Designing a small protein binder for Woesearchaeota MutT

The site considered here poses a problem of mixed chemistry. Nonpolar side chains and proline rings lie beside acidic residues, serines and loop backbone, so a binder must cover the oily parts without stranding polar groups away from water. The target is the protein annotated as DNA mismatch repair protein MutT from Candidatus Woesearchaeota, or possibly one domain of it. Every structure and binding outcome below is a computational prediction, not a measurement.

Target sequence: MKYDNPIPTVDLVIEYEDGIVIIERAGTPKGYALPGGHVDYGESTETAAIREAKEETNLDVSNLKLIGVFSDPLRDSRGHRMSIAYSAKGMGELKRGSDAKTVQVYSLDQIPKLAFDHDDILMRYKQNENH

Starting binder, 65 residues: DEETYEVEEENYPDMMVFRIKVRRIENGEVEEYEWIFVLVRENGKWMWVGAEEADRVIREYLAAQ

Predicted starting complex, target first:
């Protein structure tokens, strides 16, 4: 039986119109999540973050800041995926990507429980904002 | 069947190294191995280093310290 190597992904805390952009997942696992996706071979994690933000939310993002690398092997039930997580500022018209059920903006204190370990990503983001 | 993981993280100014030690028990047999996940900063951007190049990239970075 083969083990899969960790797969690189990005996830984003996108600041938009006084809130945070959250998607509702259409696929498994269902629920709410930060925008994100796989890093393509040869692209930087920052480029992947910008690309995924555009694909999933239609937003142009800037001011990327590394929140951290989230490496818990069990964080994603689909297999070991590493998340390189960024905060960023979003500009443009928010629109749902084809793979998401909905996309919405939440104030930070009203974000629903998120899939994966995305609540841990938010916790670290909040810590950075507090100083 | 059973699977456990241990992750060790080493951070440098322009490199992050994650060593994932995997222990799997399947049909009473134990398998142990280690996966390596490496990010390097090149021209201000974080790049994922493929597993086949990880040992070389780590060695070269440390030699240049």

The binder meets the target mainly through four strands. Each mutant is made from the best design so far, called the parent, and compared with it. Changes always refer to binder residues.

E3V, in the first strand, leaves predicted binding about the same. The glutamate only grazes target Y3, and the valine makes no lasting contact, while binder V22 also slips away from that tyrosine. With so little contact to begin with, the choice between a charged and a nonpolar side chain seems to matter little.

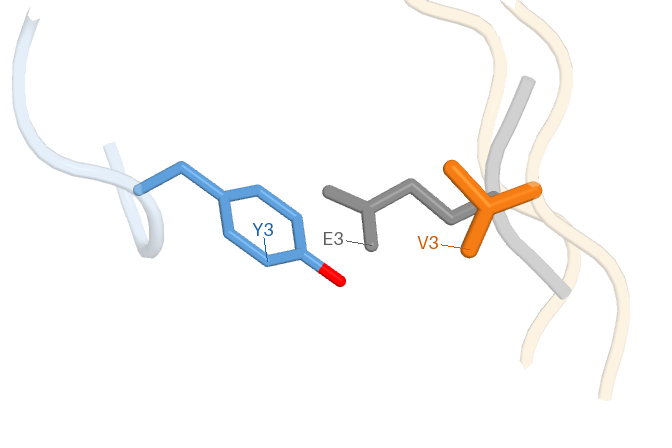
E3V beside target Y3, with the old side chain in gray, the new one in orange and the target in blue. Only one of the repeated predictions is pictured each time, with dashes for its possible hydrogen bonds; the text goes by what most predictions agree on, which may be fewer bonds.

G44N, in a loop, is level with the parent by the score. Glycine and asparagine both just brush target E46, so the added amide finds no real partner. Small shifts elsewhere, including a contact between binder F37 and target I84, bring no net benefit.

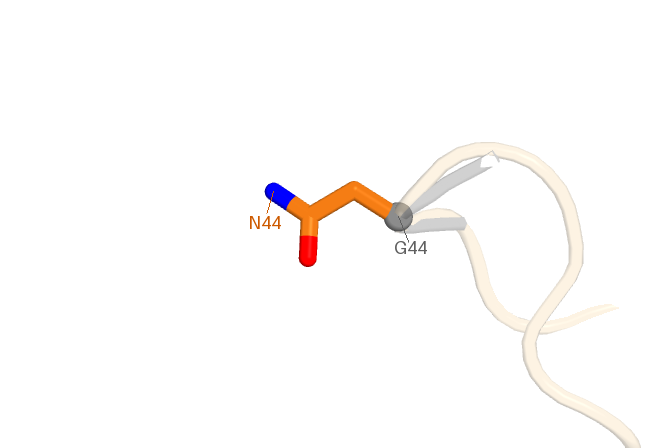
G44N, with no target residue near enough to be drawn.

F37L, in the third strand, is predicted to bind far more weakly. The phenylalanine rests against target P8 and M82, whereas the mutant cannot be placed on the target reliably. Leucine is also hydrophobic, so the likely requirement is the size and flat shape of the ring.

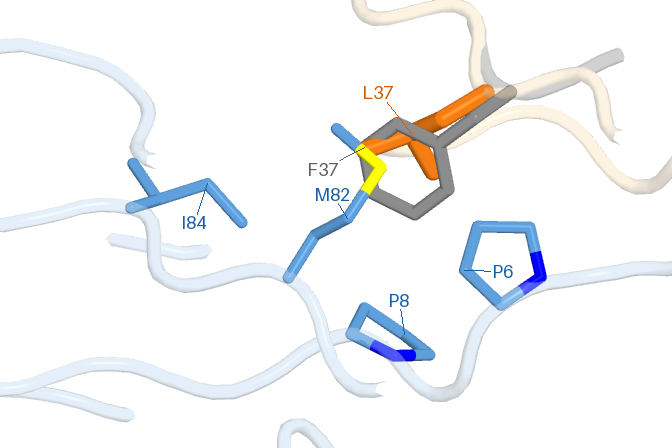
F37L among target P6, P8, M82 and I84.

I20V/K45L makes no appreciable difference in the prediction. In the second strand, the shorter valine trades contact with target H80 for target P73. In the fourth, leucine lies against target S44 and E46 just as lysine did. The positive charge at 45 looks dispensable despite the nearby acid, although the two changes could offset each other.

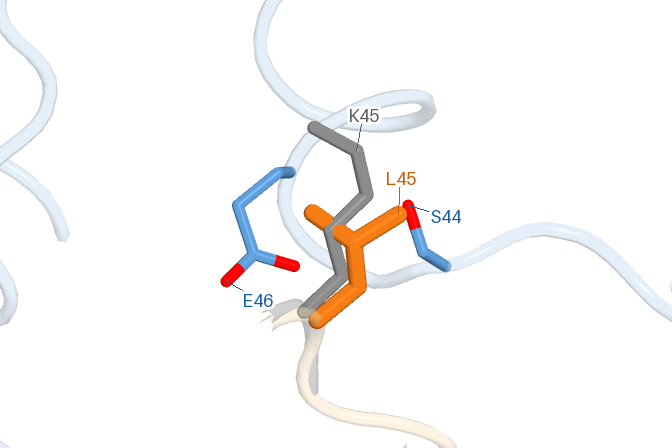
K45L next to target S44 and E46.

L39Q, in the third strand, brings a large predicted loss. The leucine sits against target I84, and with glutamine no dependable complex emerges. An amide pressed toward a nonpolar surface would give up water without finding good hydrogen bond partners, which may explain the result.

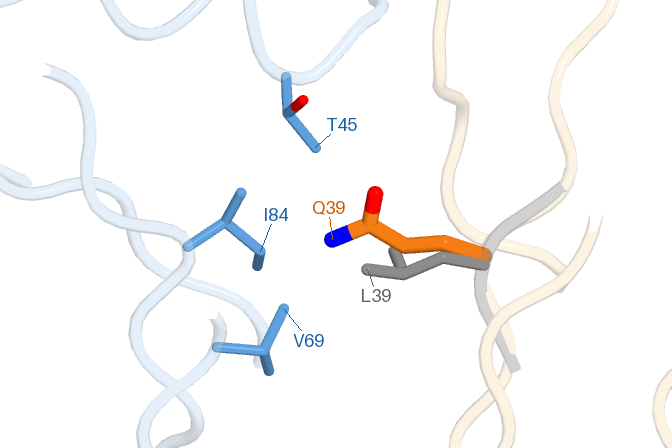
L39Q overlaid on the parent's pose, with target T45, V69 and I84.

A51T, in the helix, comes out roughly even. Alanine hardly reaches target N5, while threonine makes fuller contact with it, and binder F37 again picks up target I84. There is room for a slightly larger side chain, but extra contact does not automatically improve a design.

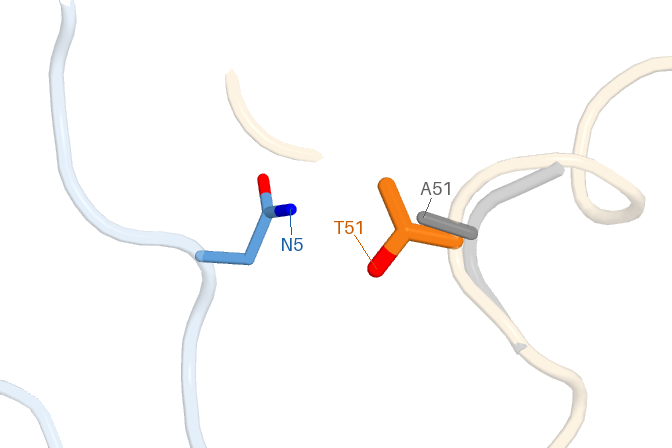
A51T beside target N5.

M47K, in the fourth strand, is far inferior by the score. The methionine lies along target E43 and S44, and the lysine mutant has no convincing binding position. A positive charge might seem suited to a neighboring glutamate, but this spot apparently favors an uncharged side chain that can lie closely against the loop.

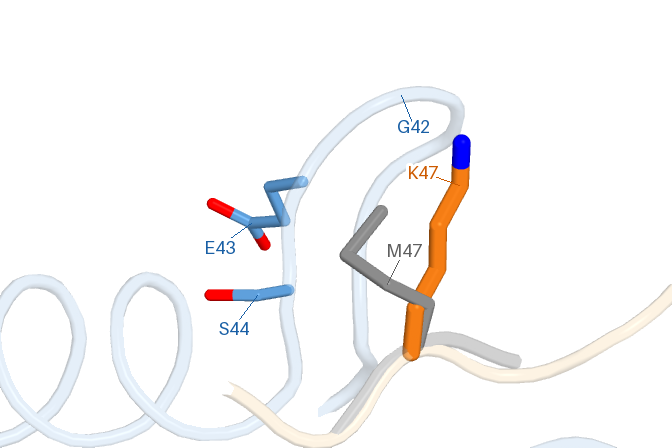
M47K near target G42, E43 and S44.

F18V/Y33W falls far behind in the prediction. In the parent, F18 on the second strand spans target V69, S71 and M82, and Y33 on the third touches target Y3. The mutant gives no trustworthy placement. Valine could leave a gap over the nonpolar patch, or tryptophan could crowd its surroundings, and the pair does not tell us which.

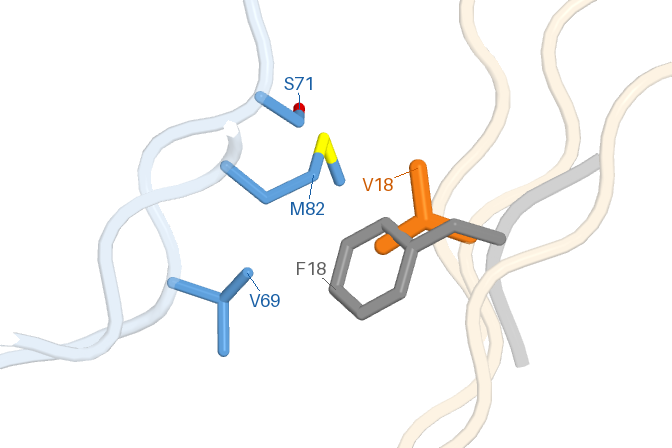
F18V with target V69, S71 and M82.

K45E is predicted to bind more tightly. The glutamate keeps the lysine's contacts with target S44 and E46 and adds a hydrogen bond to S44. Farther away, binder Y5 gains a hydrogen bond to target D72, and contact with target P73 passes from binder V7 to I20.

Charge alone would argue against this change, since it puts an acid close to target E46. The leucine tried earlier also removed the positive charge, with no gain in that double mutant, so the likelier benefit is a carboxylate that can accept a hydrogen bond from the serine. K45E is carried forward as the new parent.

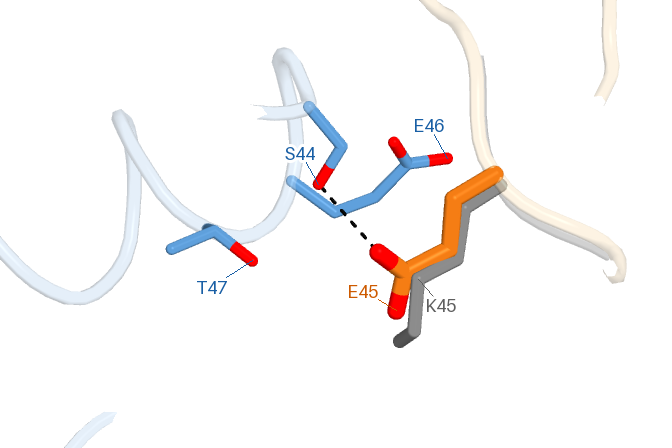
K45E with target S44, E46 and T47.

I36V, in the third strand, neither helps nor hurts predicted binding. Isoleucine skims target N5 and P6, and the valine mutant forms a backbone hydrogen bond to N5 while binder W35 loses contact with target P73. Both side chains are branched and suit a strand, and the missing methyl group seems unimportant.

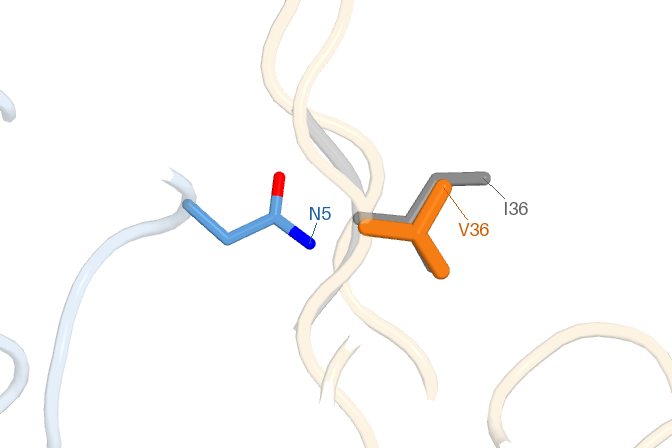
I36V beside target N5.

L39F is predicted to bind much more weakly. In this parent the leucine makes only light contact with target T45, V69 and I84, yet the phenylalanine mutant finds no reliable fit. Together with L39Q, this suggests a space that needs a nonpolar side chain of limited bulk. Light contact does not mean that a position is free to vary.

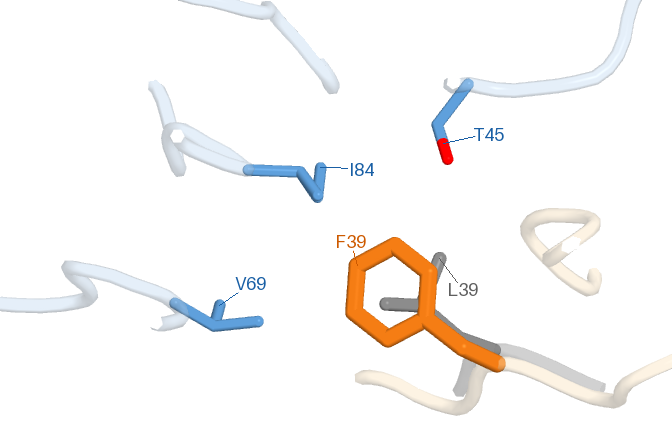
L39F among target T45, V69 and I84.

M16T, in the second strand, gives a large predicted loss. Methionine reaches target V69, and with threonine the placement of the binder becomes uncertain. A short, partly polar side chain probably cannot cover the valine as the long, flexible one does.

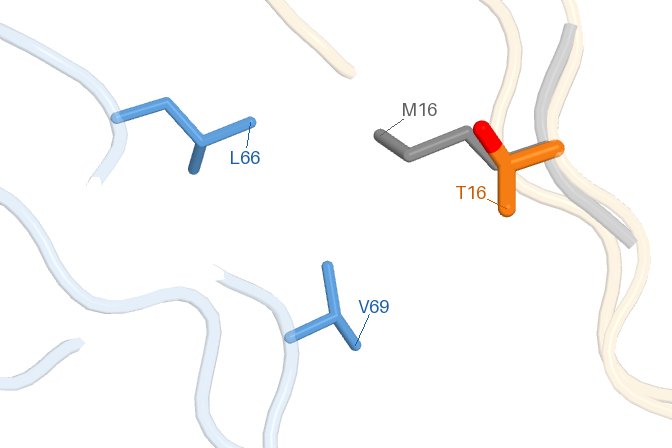
M16T overlaid on the parent's pose, with target L66 and V69.

I20V/F37Y comes out far behind in the prediction. Valine keeps contact with target P73 but loses H80. The phenylalanine touches target P6, P8, M82 and I84 in this parent, whereas tyrosine keeps P6 and M82, gives up P8 and I84, and meets H80. Binder Y5 also loses its hydrogen bond to target D72, and new contacts from binder W48 and A51 do not compensate.

I20V appeared in an earlier mutant without harm, so suspicion falls on the tyrosine, whose hydroxyl may fit poorly in this nonpolar patch. Neither change is tested alone, however.

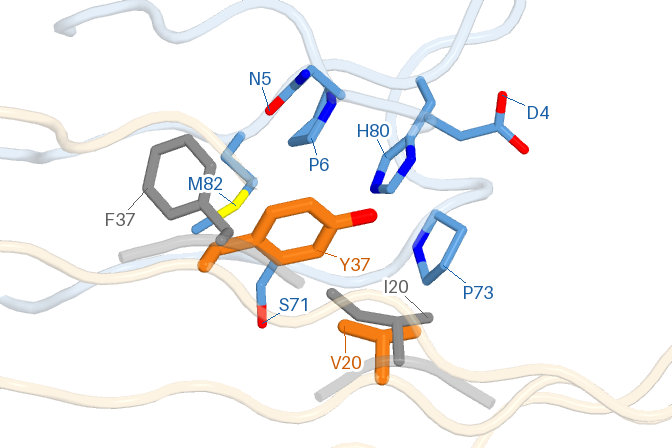
I20V/F37Y with nearby target residues including P6, P73, H80 and M82.

W35G/G50E yields a predicted gain. The tryptophan on the third strand touches target Y3, D4, P6, P73 and H80, while glycine only skims D4, N5 and P6. The new loop glutamate at 50 just reaches target Y41, where glycine had no steady contact. Elsewhere, binder E3 meets target L74, binder V7 regains target P73 and binder F18 gains target S71, though binder W46 loses one hydrogen bond to target T45.

The contacts at the changed positions do not explain the gain. Removing a bulky ring may let the binder settle better against the target, but neither change can be credited separately. Both are kept, and this mutant becomes the parent.

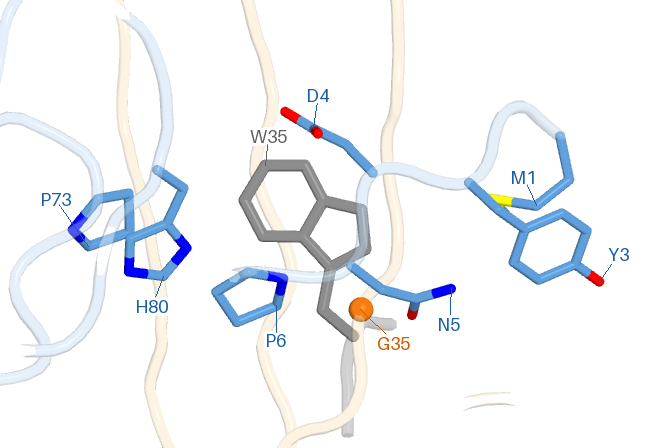
W35G with nearby target residues including Y3, D4, P6, P73 and H80.

E31D/W46G is far inferior by the score. In the parent, E31 on the third strand forms a salt bridge with target K2, and W46 on the fourth makes backbone hydrogen bonds to target T45 and E46. The mutant has no credible bound arrangement. The shorter aspartate may fall short of the lysine, or glycine may loosen the strand that presents those backbone groups, and either could be responsible.

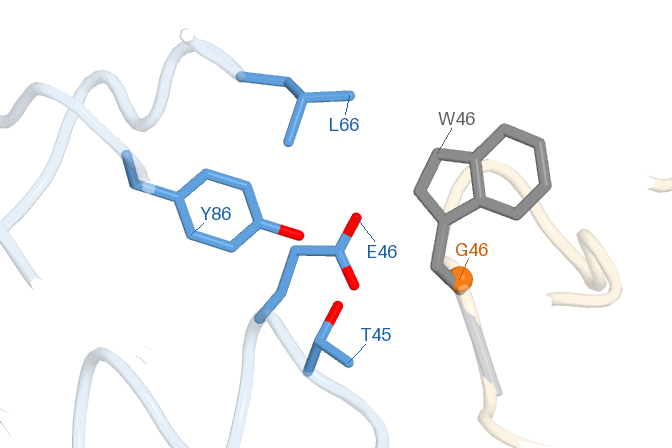
W46G overlaid on the parent's pose, with target T45, E46, L66 and Y86.

L39F/A51K is predicted to bind far more weakly. The parent's L39 lies lightly against target T45, V69 and I84, and its A51 touches target N5, but the mutant cannot be positioned with confidence. L39F already causes a large predicted loss by itself, so this says little about lysine at 51.

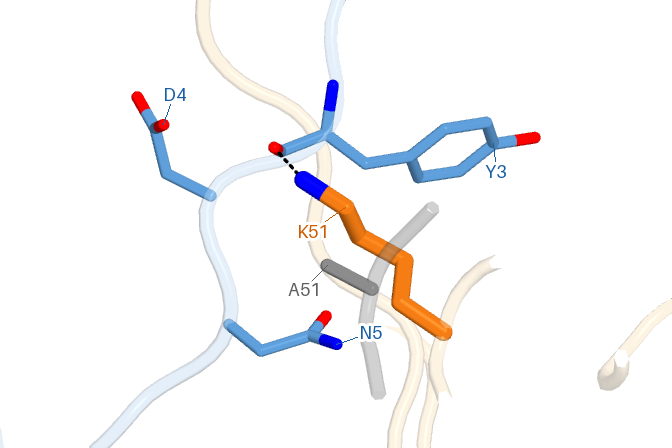
A51K near target Y3, D4 and N5.

The best design overall is the starting binder with W35G/K45E/G50E. It comes out far ahead of the start in the prediction, and its interface is modelled with confidence.

Final sequence: DEETYEVEEENYPDMMVFRIKVRRIENGEVEEYEGIFVLVRENGEWMWVEAEEADRVIREYLAAQ

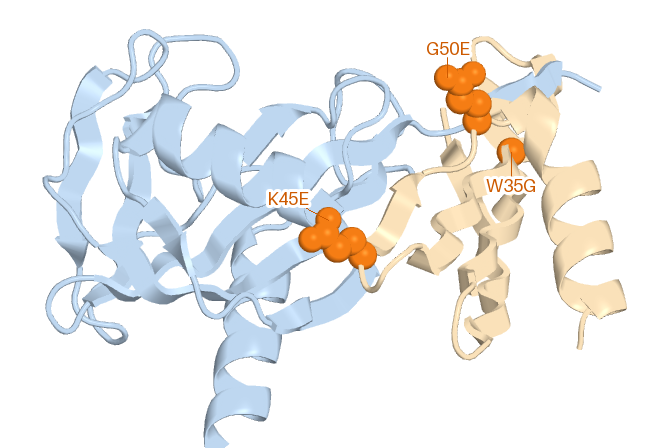
The whole final complex, with the target in pale blue, the binder in pale orange and the side chains that differ from the start as orange spheres.

For this target, the predictions favor a closely fitted nonpolar center. Binder position 37 wants phenylalanine over target P6, I7, P8, M82 and I84, position 39 wants leucine, and position 16 wants a long nonpolar side chain such as methionine against target V69. Position 47 favors methionine along target G42, E43 and S44. Binder F18 and W48 also cover the nonpolar patch, though their separate importance is untested.

Around that center, the predictions favor specific polar contacts, above all a glutamate at binder position 45 bonded to target S44. The best model also has binder Y5 bonded to target D72, binder E31 paired with target K2, and backbone hydrogen bonds from binder E32, E34, I36 and W46 to the target's N-terminal segment and the start of its helix at T45. Glycine at 35 and glutamate at 50 are favored as a pair, while positions 3, 36, 44 and 51 tolerate the modest changes tried. The predictions argue against shrinking the side chains at 16 or 37, putting an amide or a large ring at 39, and choosing a positive charge at 45 or 47 simply because a target acid is nearby.